Q: The target is a DUF5348 domain-containing protein from Bacillus, possibly a single domain of it: MKKEMKVEVTEDFSIYDHTGKVLLQEFREGEQYDVKLNDDTWEFICGETVAAEYDQFGKLTVHDCFKVIQ

The starting design is an antibody Fv: VH: QVQLQQSDAELVKPGASVKISCKASGYNFTDRGLHWVKQKPEQGLEWIGYINARYDKTKYNEKFKGKATLTADKSSSTAYMQLNSLTSEDSAVYFCKMNGKAYWGQGTTLTVSS VL: DIVMTQSQKFMSTSLGNRVSVTCKASQNVDIYVAWFQQKPGQSPKTLIYSASKRASGVPDRFTGSGSGTDFTLTINNVQSEDLAEYFCQQGEDLPYTFGGGTKLEIK

Co-folded model of the target and the binder:
């Protein structure tokens, strides 16, 4: 099970708060981030969103707007 | 504390539609997808599909395409499953389940009776 | 679809015994198998993921093993609260199919 990875944003997208009205973060295609596994949640948190996670089977799922590059 | 609260049991007639809700609390709703599972009495479990509200992504078991429609409302942190053209074969307990974690909703019993 | 077969639908045992519940996949599913416990009238509860890893809060008397096509859930030192039905599920390929279940009774 990987504990760390580098991800790249594959298309522009934005994260809003729970109301859908307040912009929290913008991601631009090509931006790269180092992310670490949260041991409690099994998520690779990237700012205000999740870039990847291990599912209930232990299989890594990379979210659509990200790709793993290291 | 993480919780998935499903809507109350439904008694409906054949041919109708029903919309079952699954309200999430204790985490950011858009951070994790939700699975839907059907359990018929005496017959076991079937995976219906998956929805991730952040990316507007759904996946369906081909058996349930046309029968089930998965949607989500970010502002209320609630996922929905609509079941159409109900028959007695749709009578079951339906569960929502958080992706990647062991949290299950309490189940919603649907009874389709003439 | 990948078929998950639990060949024993019903098992009976005594307190303190060791039991094994088996699950066979119709094709290779690597280690992507989960085990669930369901007590009457309750939602399923995840016991095991990745074939052998215990979910948070699951007693260490529950162990999982296997890879590929043959999987086993072992319950050591069976307790009265283990009266339940046990299901496997594969997550290798869509649709994520379940086994038919194994009901455990305690004498």
């Amino acid at each position: 099970m990987k504990k760390e990875m580098k991800v790249e944003v594959t298309e522009d997208f934005s994260i809003y708060d729970h109301t859908g009205k307040v912009l929290l973060q913008e991601f631009r295609e090509g931006e790269q981030y180092d992310v670490k596994l949260n041991d409690d949640t099994w998520e690779f948190i990237c700012g205000e969103t999740v870039a990847a996670e291990y599912d209930q089977f232990g299989k890594l799922t990379v979210h659509d707007c990200f790709k793993v590059i290291q | 504390q993480v919780q998935l609260q499903q809507s109350d049991a439904e008694l409906v007639k054949p041919g109708a539609s029903v919309k079952i809700s699954c309200k999430a609390s204790g985490y950011n709703f858009t951070d994790r997808g939700l699975h839907w599972v059907k359990q018929k009495p005496e017959q076991g479990l079937e995976w219906i599909g998956y929805i991730n509200a952040r990316y507007d992504k759904t996946k369906y078991n081909e058996k349930f395409k046309g029968k089930a429609t998965l949607t989500a409302d970010k502002s209320s942190s609630t996922a929905y499953m609509q079941l159409n053209s109900l028959t007695s074969e749709d009578s079951a307990v339906y569960f929502c389940k958080m992706n990647g974690k062991a949290y299950w909703g309490q189940g919603t019993t649907l009874t389709v009776s003439s | 679809d990948i078929v998950m077969t639990q060949s024993q639908k019903f098992m009976s045992t005594s307190l303190g015994n060791r039991v094994s519940v088996t699950c066979k996949a119709s094709q290779n599913v690597d280690i992507y198998v989960a085990w669930f416990q369901q007590k009457p009238g309750q939602s399923p509860k995840t016991l095991i993921y990745s074939a052998s890893k215990r979910a948070s809060g699951v007693p260490d008397r529950f162990t999982g093993s296997g890879s590929g096509t043959d999987f086993t859930l072992t319950i050591n030192n069976v307790q009265s609260e283990d009266l339940a039905e046990y299901f496997c599920q594969q997550g290798e390929d869509l649709p994520y199919t379940f086994g038919g279940g194994t009901k455990l009774e305690i004498k």

How does it sit?

A: Every structure and binding effect here is computed, with nothing measured. Numbering is sequential along each chain, and residues without a VH or VL label are the target's. VL surrounds the loop residue F57, while VL E92 pairs with K59. VH R32 forms salt bridges with E43 and E53, and CDR-H2 lies against I15, T49 and H63 to C65. This design is our first reference.

Q: Take G to S at VH position 100 and Y to F at VL position 32. The glycine grazes Y54 to Q56; the tyrosine rests on F57 to K59. Is the predicted binding stronger, weaker or unchanged?

A: Essentially unchanged, so the reference stays. VH S100 and VH N99 hydrogen-bond to E53 without evident benefit. The phenylalanine keeps the tyrosine's contacts, suggesting the hydroxyl is dispensable.

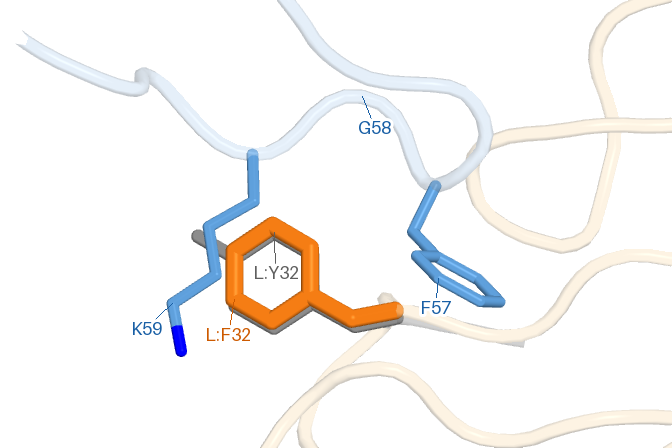
Y to F at VL position 32 beside F57, G58 and K59, with the old side chain gray, the new orange and target residues blue, as in all close-ups. These views use one predicted model apiece and draw its polar contacts as dashes; the text goes by what most predictions agree on, which may be fewer bonds.

Q: Next come R to V at VH position 54 and N to Y at VH position 99. The arginine touches I15 and hydrogen-bonds to T49; the asparagine brushes E53, D55 and Q56. Would modelled binding be worse or better?

A: Neither, and both are dropped. The valine hardly reaches I15, while the tyrosine meets E53 and hydrogen-bonds to T61. Loss and gain may cancel.

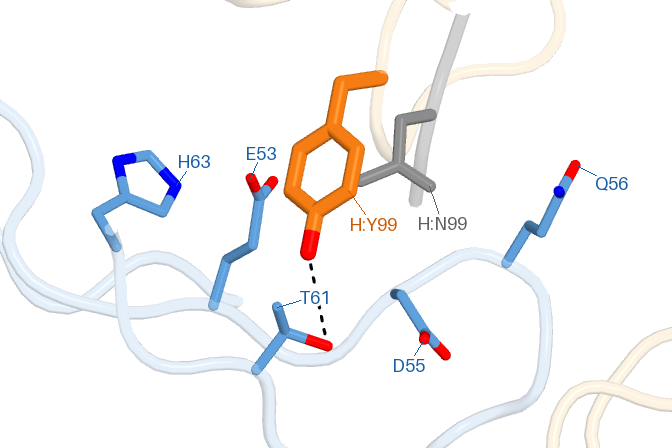
N to Y at VH position 99, with E53, D55, Q56, T61 and H63.

Q: Consider G to I at VH position 100, by Y54 to Q56, and Y to R at VL position 49, whose ring lies against W42 and F57. Would this variant improve our hit?

A: No, it's predicted to be a lateral move, so neither stays. The isoleucine settles against E53 to D55, perhaps offsetting the arginine's poorer contact with the aromatic pair.

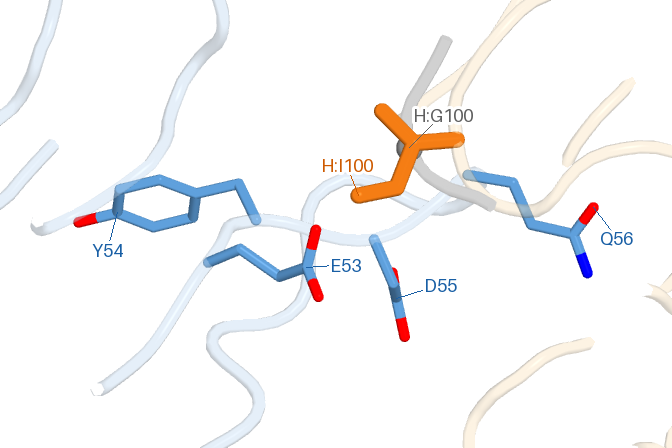
G to I at VH position 100, with E53 through Q56.

Q: VH G33 has no lasting target contact. Any predicted binding penalty from G to Y at that position?

A: None; it's a bonus, and this becomes the reference. The tyrosine lies against T61 and H63, and its backbone hydrogen-bonds to E53. VH N99 also bonds to E53, and VH R54 to the V50 backbone. The ring probably fills space that glycine leaves empty.

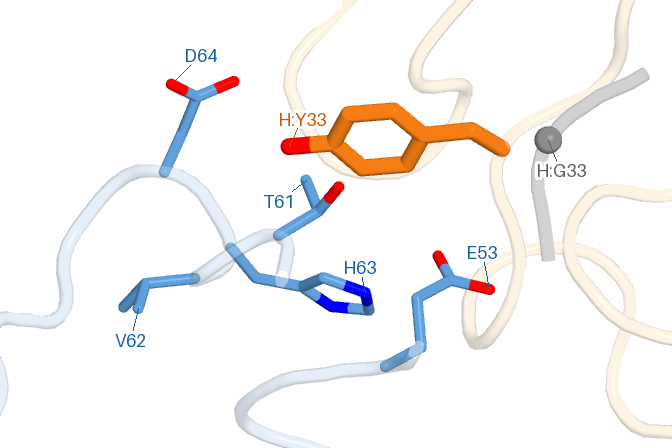
G to Y at VH position 33, with E53 and T61 through D64.

Q: How does I to P at VL position 31 fare? The isoleucine only skims F57.

A: About equally in the model, so the reference stands. Proline makes no steady contact, and VH K101 loses a contact with D40. This peripheral position seems to contribute little.

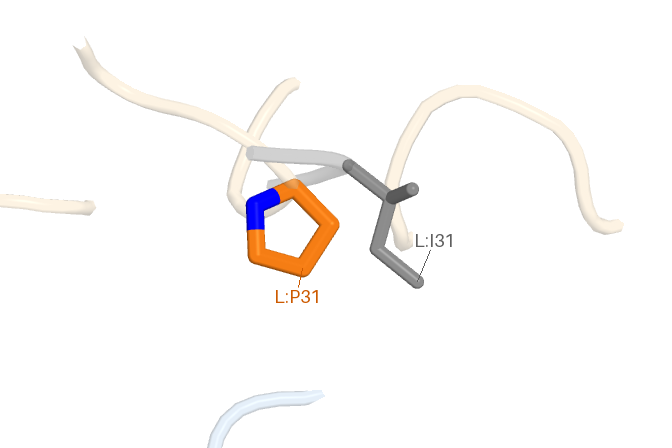
I to P at VL position 31, with no target residue near enough to draw.

Q: Now Y to L at VH position 55 and G to L at VL position 91. The tyrosine touches F13, D64 and C65 and bonds to the D64 backbone; the glycine's backbone bonds to K59. Which way does predicted affinity move?

A: Sharply downward, and both are discarded. No reliable binding arrangement emerges, so there are no new contacts to read. Leucine may crowd the glycine's spot beside K59, but either change could be responsible.

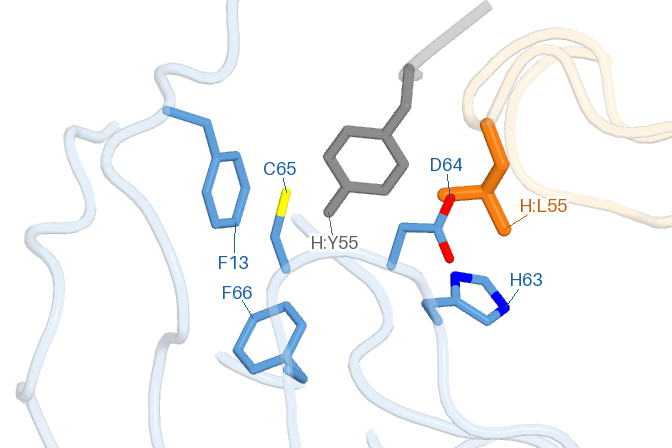
Y to L at VH position 55, with F13 and H63 through F66.

Q: Take G to S at VH position 100 again, with Q to V at VL position 89. The glycine grazes D40 and Y54 to Q56; the glutamine touches F57. Stronger, weaker or unchanged?

A: Stronger, by prediction, and both enter the reference. Serine makes only light contact, and valine still meets F57. VH K57 gains a salt bridge to E11, VH K97 bonds to Q56 and VH R32 leans on E53, though it leaves T41 and VH Y55 loses its bond to D64. A nonpolar neighbour plausibly suits F57, but neither change is isolated.

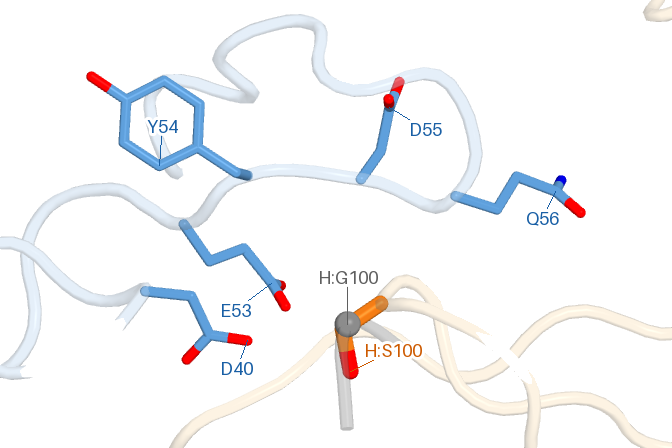
G to S at VH position 100, with D40 and E53 through Q56.

Q: What about Y to Q at VH position 33, with V back to Q at VL position 89? The tyrosine contacts T61 and H63 and bonds to E53 and D64; the valine touches F57. Worse or better?

A: Worse in the model, so the reference holds. VL Q89 still meets F57, but VH Q33 merely brushes T61. Bonds from VH N52 to D64 and VH N99 to T61 also vanish. Losing the ring is the likelier cause, though the reversion may contribute.

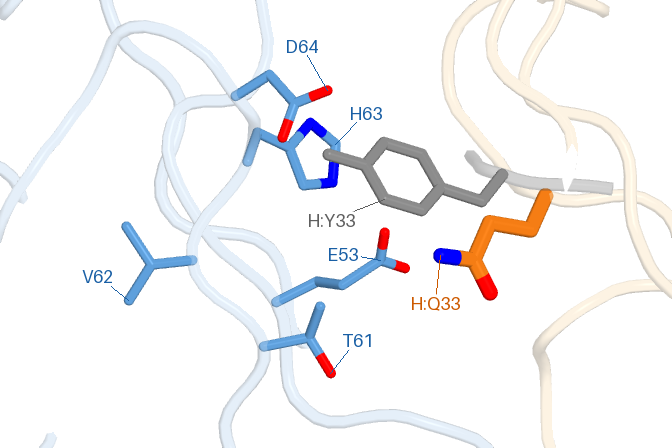
Y to Q at VH position 33, with E53 and T61 through D64.

Q: Next are Y to H at VH position 50 and S to R at VH position 100. The tyrosine skims D64; the serine lightly touches D40 and E53 to Q56. Would switching improve our hit?

A: No, it's a predicted setback, and both are dropped. Histidine has no steady target contact, arginine rests on D55 without a salt bridge, and VH N99 loses its bond to T61. Arginine may fit awkwardly despite the acidic surroundings.

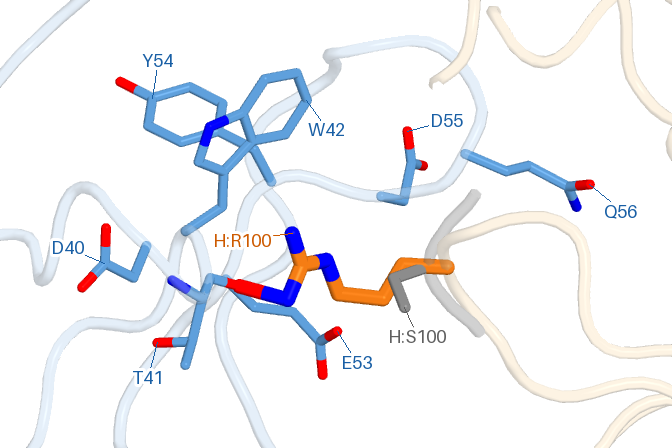
S to R at VH position 100, with D40 through W42 and E53 through Q56.

Q: Consider D to E at VH position 31 and N to Q at VH position 99. The aspartate touches V50; the asparagine contacts D55 and bonds to E53, T61 and, backbone to backbone, Q56. Any penalty?

A: Yes, a computed penalty, so neither stays. Glutamine preserves those bonds, while glutamate keeps V50 but puts negative charge near E43. Repulsion is possible, as is strain from longer side chains.

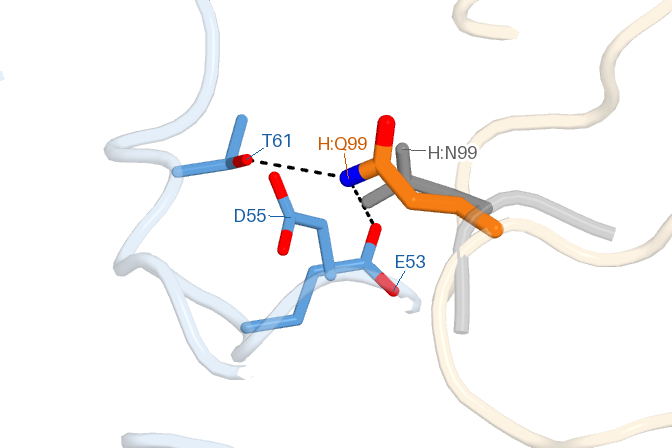
N to Q at VH position 99, with E53, D55 and T61.

Q: How does Y to M at VH position 55 fare alongside V to L at VL position 33? The tyrosine lies against F13 and C65; the valine hardly touches F57.

A: It's predicted to fare better and becomes the reference. Both new residues keep the same partners, so the contacts don't explain the gain. Flexible, nonpolar methionine is at least compatible with F13 and C65.

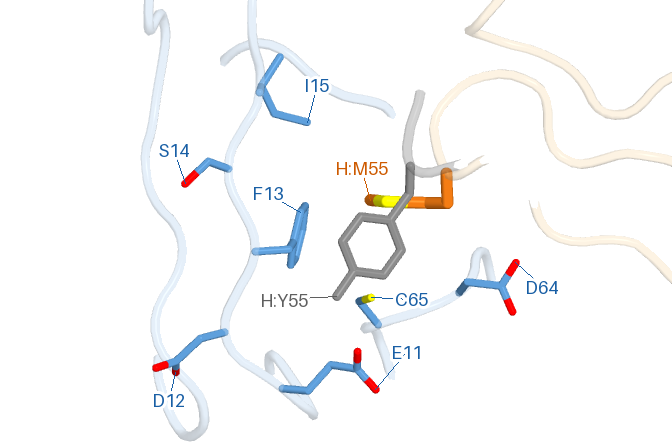
Y to M at VH position 55, with E11 through I15, D64 and C65.

Q: Now D to A at VH position 31 and R to H at VH position 32. The aspartate touches V50 and sits near the like-charged E43; the arginine salt-bridges E43 and contacts E53. Which way does modelled affinity go?

A: It stays about level, and the reference remains. Alanine keeps V50, while histidine touches and hydrogen-bonds to both glutamates. Those bonds, or the removed repulsion, may compensate for the salt bridge.

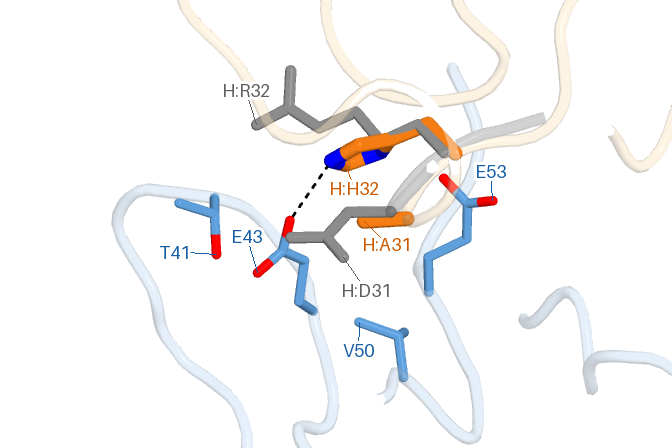
R to H at VH position 32 and D to A at VH position 31, with T41, E43, V50 and E53.

Q: Pair R to H at VH position 32, by E43 and E53, with N to D at VH position 52, which hydrogen-bonds to D64. Stronger, weaker or unchanged?

A: Weaker, by prediction, so neither is kept. Histidine bonds as before, but the aspartate faces D64 with like charge. VH Y33 loses its bond to that side chain, despite new contacts from VH R54 and VH M55 nearby. Repulsion is the likely cause.

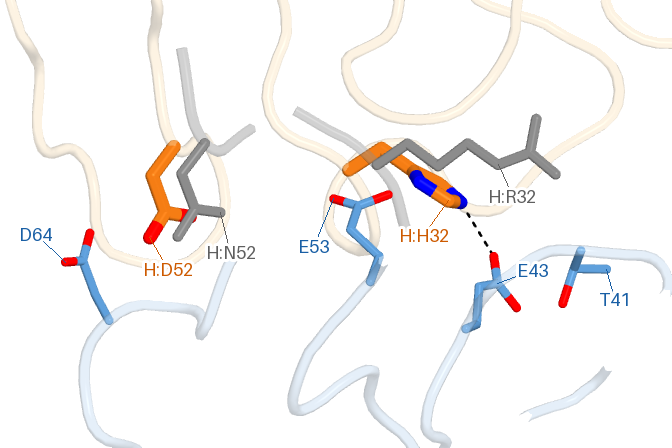
R to H at VH position 32 and N to D at VH position 52, with T41, E43, E53 and D64.

Q: Take S to T at VL position 50 and Y to W at VL position 96. The serine bonds to the F57 backbone; the tyrosine rests against F57. Worse or better?

A: Neither, in the model, and the reference stays. Tryptophan adds contact with Q56, but threonine keeps only part of the serine's bonding, and VL E92 loses its backbone bond to K59. These effects may balance.

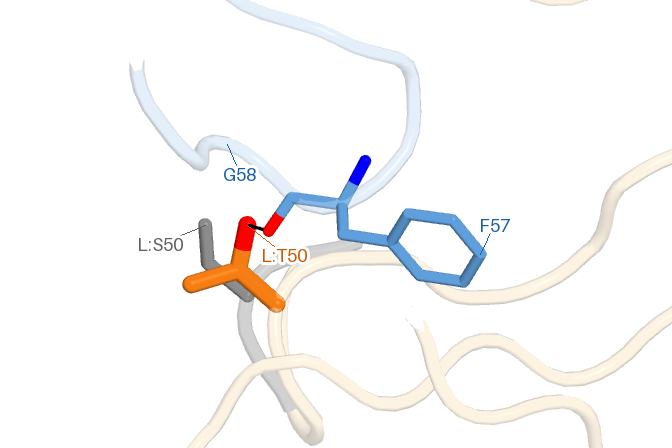
S to T at VL position 50, with F57 and G58.

Q: Consider R to H at VH position 32 with R to E at VH position 54. The first arginine engages E43 and E53; the second touches I15 and bonds to T49. Would this improve our hit?

A: Yes, a predicted improvement, and it becomes the reference. Histidine again bonds to both glutamates, and VH E54 keeps only I15. VH S100 trades a bond to E53 for bonds to the T41 and Y54 backbones. That rearrangement may help, but neither change earns credit alone.

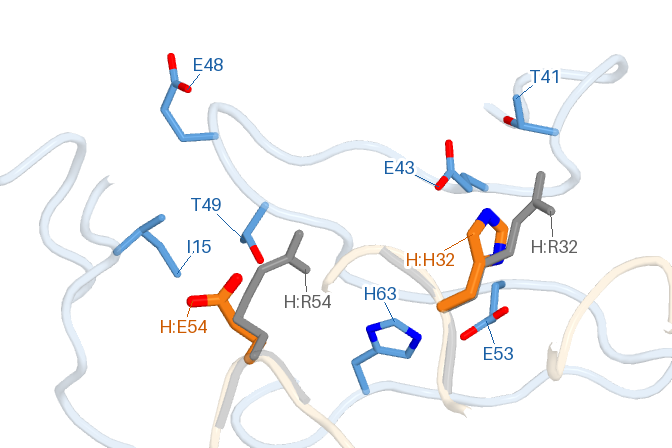
R to H at VH position 32 and R to E at VH position 54, with I15, T41, E43, E48, T49, E53 and H63.

Q: Which design is best overall?

A: That last variant, predicted to bind far better than the start, with a confidently modelled interface. It carries VH H32, Y33, E54, M55 and S100, plus VL L33 and V89: VH: QVQLQQSDAELVKPGASVKISCKASGYNFTDHYLHWVKQKPEQGLEWIGYINAEMDKTKYNEKFKGKATLTADKSSSTAYMQLNSLTSEDSAVYFCKMNSKAYWGQGTTLTVSS VL: DIVMTQSQKFMSTSLGNRVSVTCKASQNVDIYLAWFQQKPGQSPKTLIYSASKRASGVPDRFTGSGSGTDFTLTINNVQSEDLAEYFCVQGEDLPYTFGGGTKLEIK

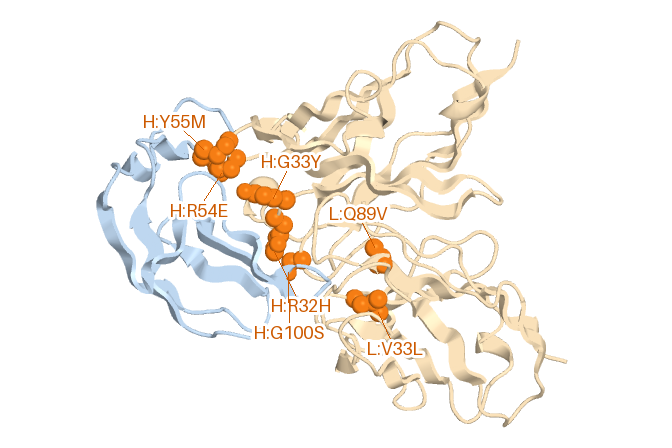
The final complex, with the target pale blue, the binder pale orange and side chains differing from the start as orange spheres.

Q: What does this target want from a binder?

A: The predictions favor enclosing F57 with aromatic and small nonpolar side chains at VL positions 32, 34, 49, 89 and 96, with VL S50 bonding to its backbone and VL E92 pairing with K59. The clearest single gain is tyrosine at VH position 33, covering T61 and H63 and reaching D64.

Around E43, E53 and D64, they favor hydrogen-bond donors: histidine at VH position 32 and asparagine at VH positions 52 and 99. Serine suits the backbone groups near VH position 100, and methionine at VH position 55 fits F13 and C65.

They disfavor an acid facing D64 and losing the VH Y33 ring. Less certainly, since these changes come paired, avoid glutamate at VH position 31, arginine at VH position 100 and bulk at VL position 91.